Researcher: The target is the HicB-like antitoxin of toxin-antitoxin system domain-containing protein from the Terrabacteria group.

Target sequence: MKYAVVYERTPNNYCAYAPDLPGCISTGKTWDDVREMIQEAITFHLEDMAENGEPVLLPRMSVGDAMAYHVESLSQAGEDIPDLETTFGTVEVEVATATSTAAPA

Starting antibody Fv, with heavy (H:) and light (L:) chains each numbered sequentially: VH: EVQLVESGGGLVQPGGSLRLSCAASGFTFKRYAIHWVRQAPGKGLEWVASINSYDGSTSYADSVKGRFTISADTSKNTAYLQMNSLRAEDTAVYYCAREAGVVGSGSSTGSGMAYWGQGTLVTVSS VL: DIQMTQSPSSLSASVGDRVTITCRASQSVSLFLAWYQQKPGKAPKLLIYSANILQSGVPSRFSGSRSGTDFTLTISSLQPEDFATYYCQQGLYGYTFGQGTKVEIK

In silico complex, binder last:
């Protein structure tokens, strides 16, 4: 499964989030670090959902959808907030099939 | 059921030390960050310290750096706050809290504090 | 350190009113903002995390939004049990709570 990911450079670090997985966030000291950290965070997030008997949230957003989602979250920023350097991509993770309780989308 | 239970509060003189404990249950302890947050009588919330139980990394508020140490024993599902060189302004109810989201190596702990204990009172007075 | 400034410091409202509380960060905190409710003598309760994600078990009358460094907690129809103090908290650069907003029911 491929989840769209939004990456941002902040004044002190780099952060990332997956719009399809609410609360799935990560940080890193470099772009390469945060790419690795968000992959681990997505994996842990899905495992935690499965262990709690929750349906696995399947990826629904393309990279383009994630870009639109991110821009909309900033649409009210106006001139008061500098745009952070932002990159978009995907993270591929494997879903365990033996214990899945996920409902079809 | 997620539970967090603080202990170790009490009365101590200025310059003294206390060690608070946060016993956790109902979740995989190593997957979540643990926080200490305090509230002085009649005042707002103040974050004190955090530990990422997965990789052991810590962070502290400037007001407690060098005096307080957060730690965790994952085999006992317990976080600790060692408080040294206590001052009157450290008088507060101390809560432990668990991060909402799971953590990995180097992951942010900024997704919010989903579960809280009932708190333990620390009084620092002469 | 990042300062989190809440407004108003207190408000009074009637049951059924729409209530809005604002929290301003002194610099960008991205989406790393949470809202808490605290009733007298009790621990805080998480309402909203990641700016607009409703915590499990929190009534849908609560919502969060972001406009740049300004964050808003909205209670669409105030209930008697919503009498409390509300705090925002940023989590990108350490953790910083706002000073709180006391909501009193008329």
């Amino acid at each position: 499964m491929k989840y769209a990911v939004v990456y941002e450079r902040t004044p002190n670090n780099y952060c990332a989030y997956a719009p399809d997985l609410p609360g799935c966030i990560s940080t890193g000291k470099t772009w390469d670090d945060v790419r690795e950290m968000i992959q681990e965070a997505i994996t842990f997030h899905l495992e935690d959902m499965a262990e709690n008997g929750e349906p696995v949230l399947l990826p629904r957003m393309s990279v383009g959808d994630a870009m639109a989602y991110h821009v909309e979250s900033l649409s009210q920023a106006g001139e008061d907030i500098p745009d952070l350097e932002t990159t978009f991509g995907t993270v591929e993770v494997e879903v365990a099939t033996a214990t899945s309780t996920a409902a079809p989308a | 059921e997620v539970q967090l239970v603080e202990s170790g509060g009490g009365l101590v003189q200025p310059g003294g030390s206390l060690r608070l404990s946060c016993a956790a249950s109902g979740f995989t302890f190593k997957r979540y960050a643990i926080h200490w947050v305090r509230q002085a009588p009649g005042k707002g919330l103040e974050w004190v310290a955090s530990i990422n139980s997965y990789d052991g990394s810590t962070s502290y508020a400037d007001s407690v750096k060098g005096r307080f140490t957060i730690s965790a024993d994952t085999s006992k599902n317990t976080a600790y706050l060692q408080m040294n060189s206590l001052r009157a302004e450290d008088t507060a109810v101390y809560y432990c809290a668990r991060e909402a989201g799971v953590v990995g190596s180097g992951s942010s702990t900024g997704s919010g504090m989903a579960y809280w204990g009932q708190g333990t009172l620390v009084t620092v007075s002469s | 350190d990042i300062q989190m400034t809440q407004s108003p410091s207190s408000l009074s409202a009637s049951v059924g009113d729409r209530v809005t509380i604002t929290c301003r960060a002194s610099q960008s905190v991205s989406l790393f903002l949470a809202w808490y409710q605290q009733k007298p003598g009790k621990a805080p309760k998480l309402l909203i995390y990641s700016a607009n994600i409703l915590q499990s078990g929190v009534p849908s009358r609560f919502s969060g939004s972001r406009s740049g460094t300004d964050f808003t907690l909205t209670i669409s129809s105030l209930q008697p049990e919503d009498f409390a103090t509300y705090y925002c908290q940023q989590g990108l650069y350490g953790y910083t709570f706002g000073q709180g907003t006391k909501v009193e029911i008329k």

Modeller: Every structure and binding outcome here comes from prediction, with nothing measured.

Researcher: How does H:p.Gly106Ile + L:p.Tyr49Asn compare with the starting design, our reference?

Modeller: H:Gly106 in CDR-H3 grazes the target's Met37, while framework residue L:Tyr49 rests on its Pro22 and Gly23. The mutant scores far below the reference. No reliable pose emerges, so I cannot separate lost aromatic packing from lost loop flexibility as possible causes.

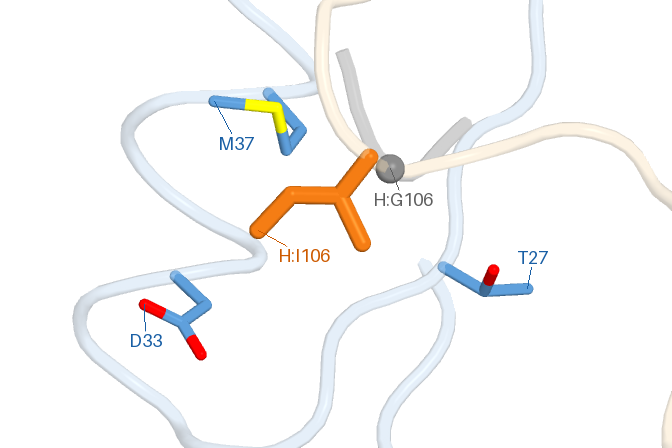
H:p.Gly106Ile is shown with the old residue in gray, the new in orange, and target Thr27, Asp33 and Met37 in blue. The close-ups each come from a single predicted structure, whose polar contacts are dashed; a bond that most other predictions lack is treated as absent in the text.

Researcher: What about H:p.Thr28Tyr + H:p.Tyr54Met + H:p.Val102Thr + L:p.Ser30Tyr?

Modeller: H:Thr28 brushes target Glu51, H:Tyr54 lies against Phe44, and H:Val102 covers the helical Phe44, His45 and Asp48. L:Ser30 hydrogen-bonds to target Glu8. This combination scores below the reference, and its placement is too uncertain to blame any one mutation.

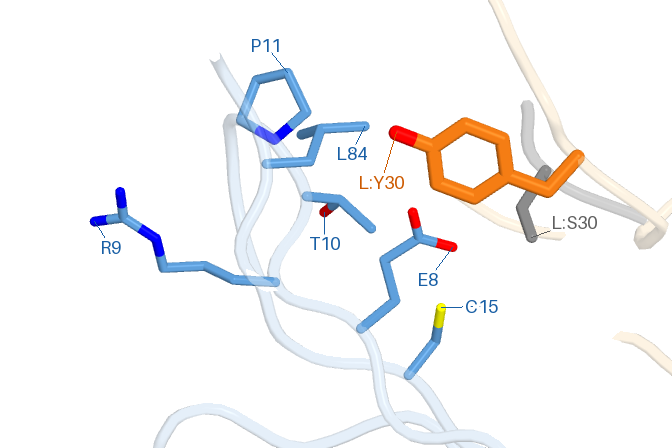
L:p.Ser30Tyr appears with target residues including Glu8, Thr10 and Cys15.

Researcher: And L:p.Ile53Leu, in CDR-L2?

Modeller: L:Ile53 sits against target Pro22. The mutant scores about level with the reference. Leucine keeps that contact, suggesting either aliphatic shape suits the proline ring. Isoleucine stays.

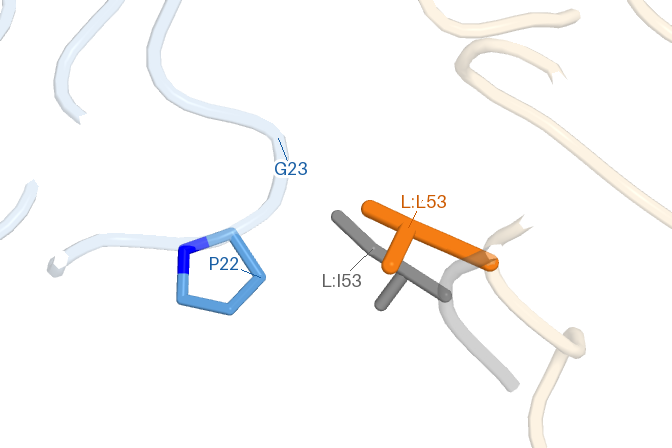
L:p.Ile53Leu is drawn beside target Pro22 and Gly23.

Researcher: What does L:p.Ser28Phe do?

Modeller: L:Ser28 in CDR-L1 only just reaches target Leu84. The score hardly moves, and the mutation is not kept. The ring lies across target Glu8, Thr10 and Pro11, and L:Leu92 gains contacts with Asn13 and Cys15. Why these additions bring no benefit is unclear.

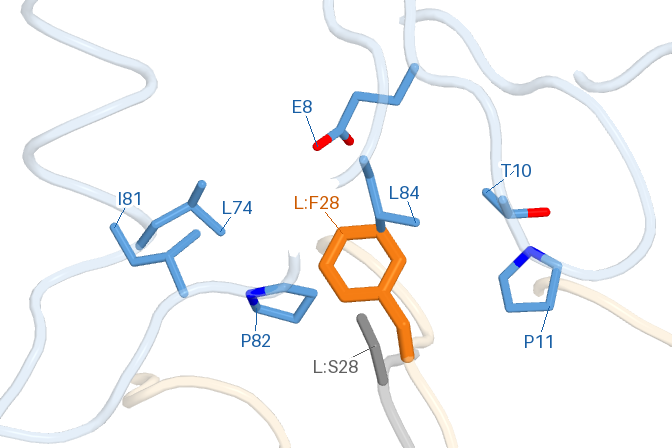
L:p.Ser28Phe is shown among target residues including Glu8, Thr10, Pro11 and Leu84.

Researcher: How about H:p.Val102Tyr + H:p.Ser107Met, both in CDR-H3?

Modeller: H:Val102 meets target Phe44, His45 and Asp48, whereas H:Ser107 skims Thr27 and Met37. The pair scores below the reference, with no dependable pose. Tyrosine may be too bulky against the helix, though methionine could also contribute.

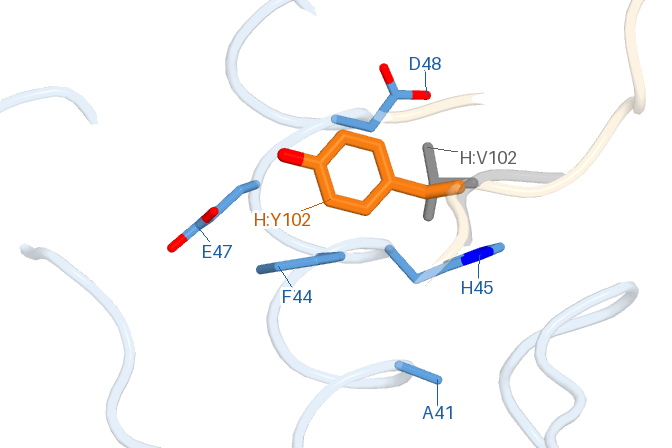
H:p.Val102Tyr is overlaid on the reference pose near target Phe44, His45 and Asp48.

Researcher: What happens with H:p.Ser105Thr?

Modeller: H:Ser105 contacts target Met37 and makes a backbone hydrogen bond to Glu40. This scores much like the reference, so serine remains. Threonine adds a hydrogen bond to Glu40 but gives up the Met37 packing, plausibly an even trade.

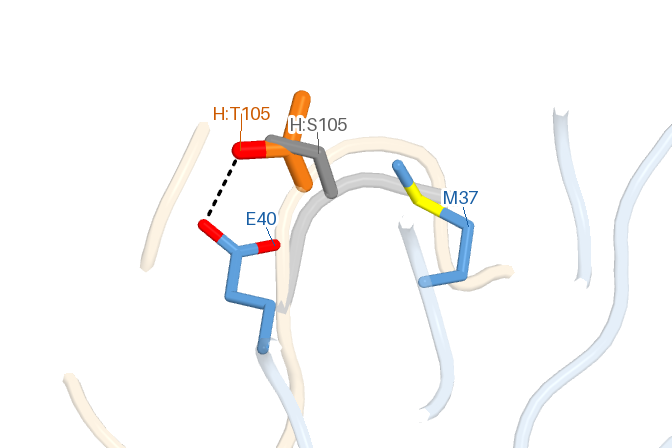
H:p.Ser105Thr appears next to target Met37 and Glu40.

Researcher: And H:p.Ser107Trp?

Modeller: H:Ser107 lies at the fringe of target Thr27 and Met37. The mutant scores on a par with the reference and is set aside. Even tryptophan merely grazes Thr27, suggesting this position has room but contributes little.

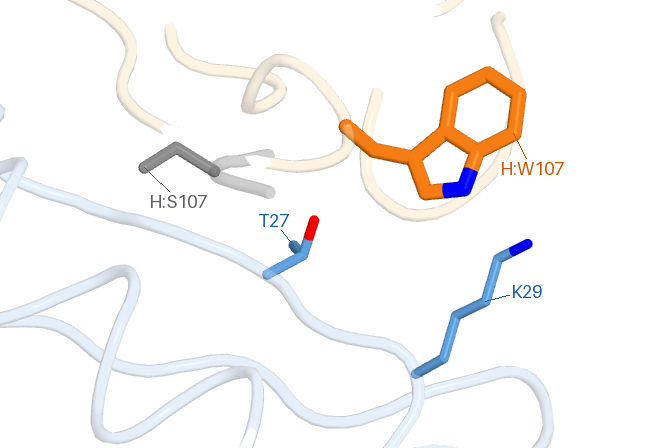
H:p.Ser107Trp is shown near target Thr27 and Lys29, with the old binder laid onto the new pose.

Researcher: What comes of H:p.Arg31Asn?

Modeller: H:Arg31 in CDR-H1 forms salt bridges with target Glu47 and Glu51. Asparagine scores below the reference. Its contacts cannot be assigned confidently, but the likely cost is replacing a long, positive side chain with a short, neutral one opposite an acidic helix face.

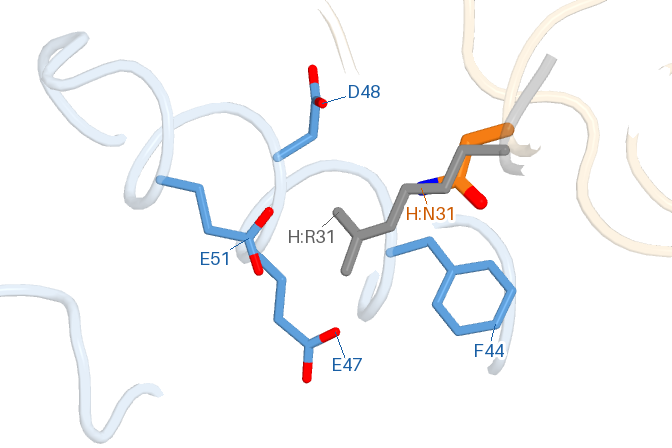
H:p.Arg31Asn is drawn with target Phe44, Glu47, Asp48 and Glu51.

Researcher: How does H:p.Gly106Lys + L:p.Ser30Leu + L:p.Ser50Gly + L:p.Leu92Ala fare?

Modeller: H:Gly106 and L:Ser50 lightly touch target Met37 and Gly23, respectively. L:Ser30 hydrogen-bonds to target Glu8, and L:Leu92 leans on Thr10. Together the mutations score below the reference and leave the pose unresolved. Losing the hydroxyl that meets Glu8 is one possible cause among several.

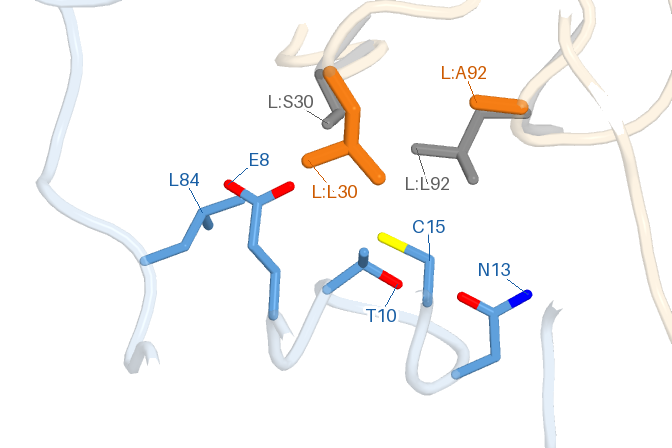
L:p.Ser30Leu + L:p.Leu92Ala are overlaid on the reference pose near target Glu8, Thr10, Asn13 and Cys15.

Researcher: And H:p.Val102His + L:p.Phe32Leu?

Modeller: H:Val102 rests on target Phe44, His45 and Asp48, and L:Phe32 covers the strand residues Cys15 and Ile25. This mutant scores far below the reference. Without a trustworthy pose, I can only suggest that histidine fits the helix poorly, that leucine covers less hydrophobic surface, or both.

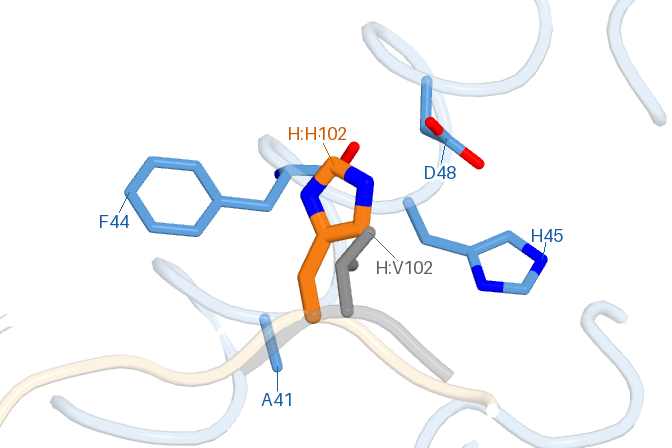
H:p.Val102His is superimposed on the reference pose beside target Ala41, Phe44, His45 and Asp48.

Researcher: What about H:p.Gly104Thr?

Modeller: H:Gly104 in CDR-H3 makes only glancing contact with target Glu40 and Phe44. The mutant scores far above the reference and replaces it. Threonine nestles against target Glu40, Ala41 and Phe44, and hydrogen-bonds to Ser26 and the Met37 backbone. It probably fills space that glycine leaves empty. The pose shifts, giving H:Arg31 a salt bridge to target Asp48, while H:Val102 loses His45 and Asp48.

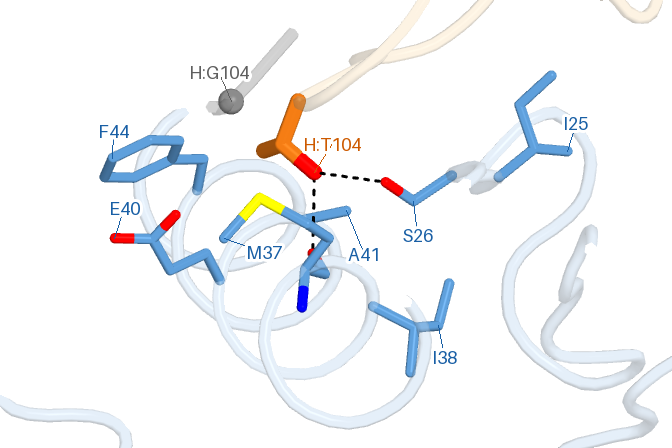
H:p.Gly104Thr is shown among target residues including Ser26, Met37, Glu40, Ala41 and Phe44.

Researcher: On that reference, what does H:p.Ser111Thr do?

Modeller: H:Ser111 in CDR-H3 brushes target Gly23 and Ile25. The two designs score about alike, so the reference stands. Threonine settles against Gly23, apparently too small a gain to matter.

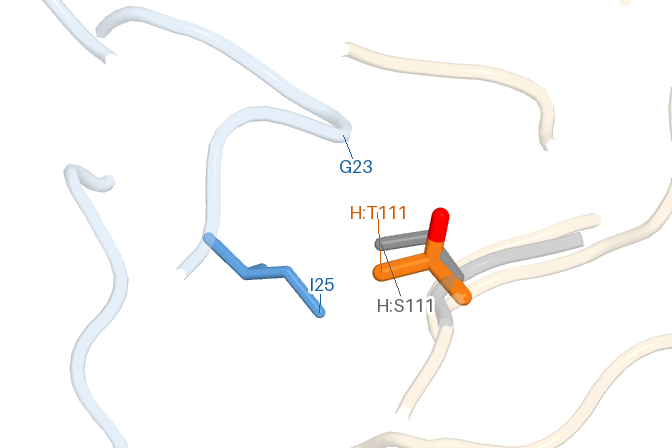
H:p.Ser111Thr appears with target Gly23 and Ile25.

Researcher: And L:p.Tyr49Glu?

Modeller: L:Tyr49 lies over the target loop at Pro22 and Gly23. Glutamate scores below the reference and is dropped. It scarcely reaches Gly23, and the pose shifts, costing H:Val103 its packing against target Ile25, among other contacts. A broad ring probably suits this proline-glycine surface better than a carboxylate does, consistent with the earlier mutant carrying asparagine here.

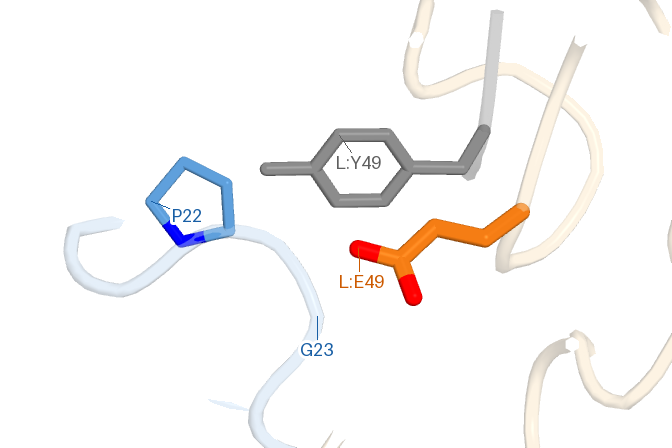
L:p.Tyr49Glu is drawn beside target Pro22 and Gly23.

Researcher: What happens with H:p.Gly101His + L:p.Leu92Asn?

Modeller: H:Gly101 in CDR-H3 skims target Gly23, and L:Leu92 in CDR-L3 contacts Thr10. Scoring above the reference, this pair is carried forward. Histidine spans target Gly23 and His45, while asparagine hydrogen-bonds to Asn13, including through the backbone. Added packing, better polar pairing or both may account for the gain. As the pose shifts, H:Thr28 gains a hydrogen bond to target Glu51 and H:Thr104 loses its bonds to Ser26 and Met37, so those appear dispensable.

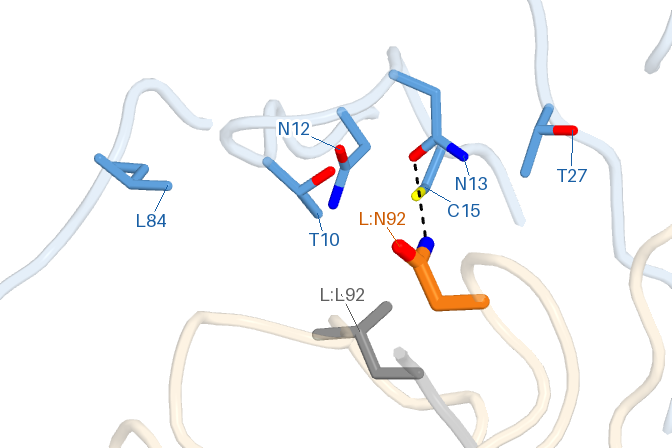
L:p.Leu92Asn is shown with target residues including Thr10, Asn12 and Asn13.

Researcher: How about H:p.Val102Pro + H:p.Ser111Thr + L:p.Val29Ile + L:p.Tyr93Ile?

Modeller: H:Val102 now contacts target Phe44, His45 and Asp48, and H:Ser111 grazes Gly23 and Ile25. L:Val29 just reaches target Thr10, and L:Tyr93 rests on Asn12. The mutant scores above the reference and takes its place.

H:Pro102 keeps target Phe44 and Asp48, H:Thr111 meets Ile25, and both isoleucines retain their predecessors' contacts. L:Gln27 and L:Asn92 gain hydrogen bonds to target Asn12, although the backbone bond to Asn13 goes. Proline may stiffen CDR-H3 in a suitable shape, but no single mutation can be credited, and H:p.Ser111Thr alone makes little difference on the earlier reference.

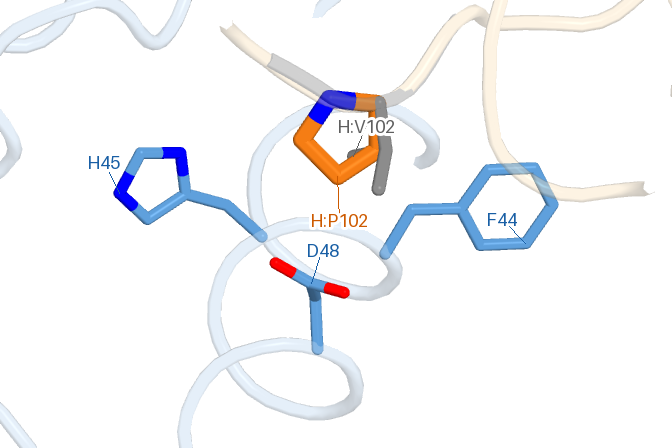
H:p.Val102Pro appears beside target Phe44, His45 and Asp48.

Researcher: Which design is best overall?

Modeller: That one, which scores far above the start and has a confidently predicted interface. It carries H:p.Gly101His + H:p.Val102Pro + H:p.Gly104Thr + H:p.Ser111Thr + L:p.Val29Ile + L:p.Leu92Asn + L:p.Tyr93Ile.

Its sequence is: VH: EVQLVESGGGLVQPGGSLRLSCAASGFTFKRYAIHWVRQAPGKGLEWVASINSYDGSTSYADSVKGRFTISADTSKNTAYLQMNSLRAEDTAVYYCAREAHPVTSGSSTGTGMAYWGQGTLVTVSS VL: DIQMTQSPSSLSASVGDRVTITCRASQSISLFLAWYQQKPGKAPKLLIYSANILQSGVPSRFSGSRSGTDFTLTISSLQPEDFATYYCQQGNIGYTFGQGTKVEIK

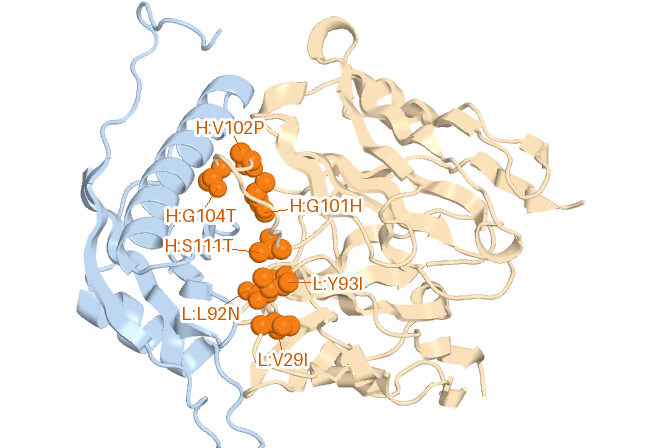
The whole final complex shows the target in pale blue and the binder in pale orange, with side chains that differ from the start as orange spheres.

Researcher: So what does this target want from a binder?

Modeller: Along the target helix, the predictions favor a positive H:Arg31 facing Glu47 and Glu51, and a compact threonine at H:104 against Glu40 and Ala41. Over target Pro22 and Gly23, they favor the aromatic L:Tyr49. Single mutations support each of these choices.

Evidence from combinations is less direct. It favors valine or proline at H:102 against target Phe44, histidine at H:101 reaching His45, and the L:Phe32 ring over Cys15 and Ile25. It also favors small polar partners, with L:Ser30 for target Glu8 and L:Asn92 for Asn12 and Asn13.

The predictions argue against removing the charge at H:31 or putting an acid at L:49 and, more tentatively, against aromatic side chains at H:102 or bulky replacements for H:Gly106. Large rings at the peripheral L:28 and H:107 bring no predicted gain in binding.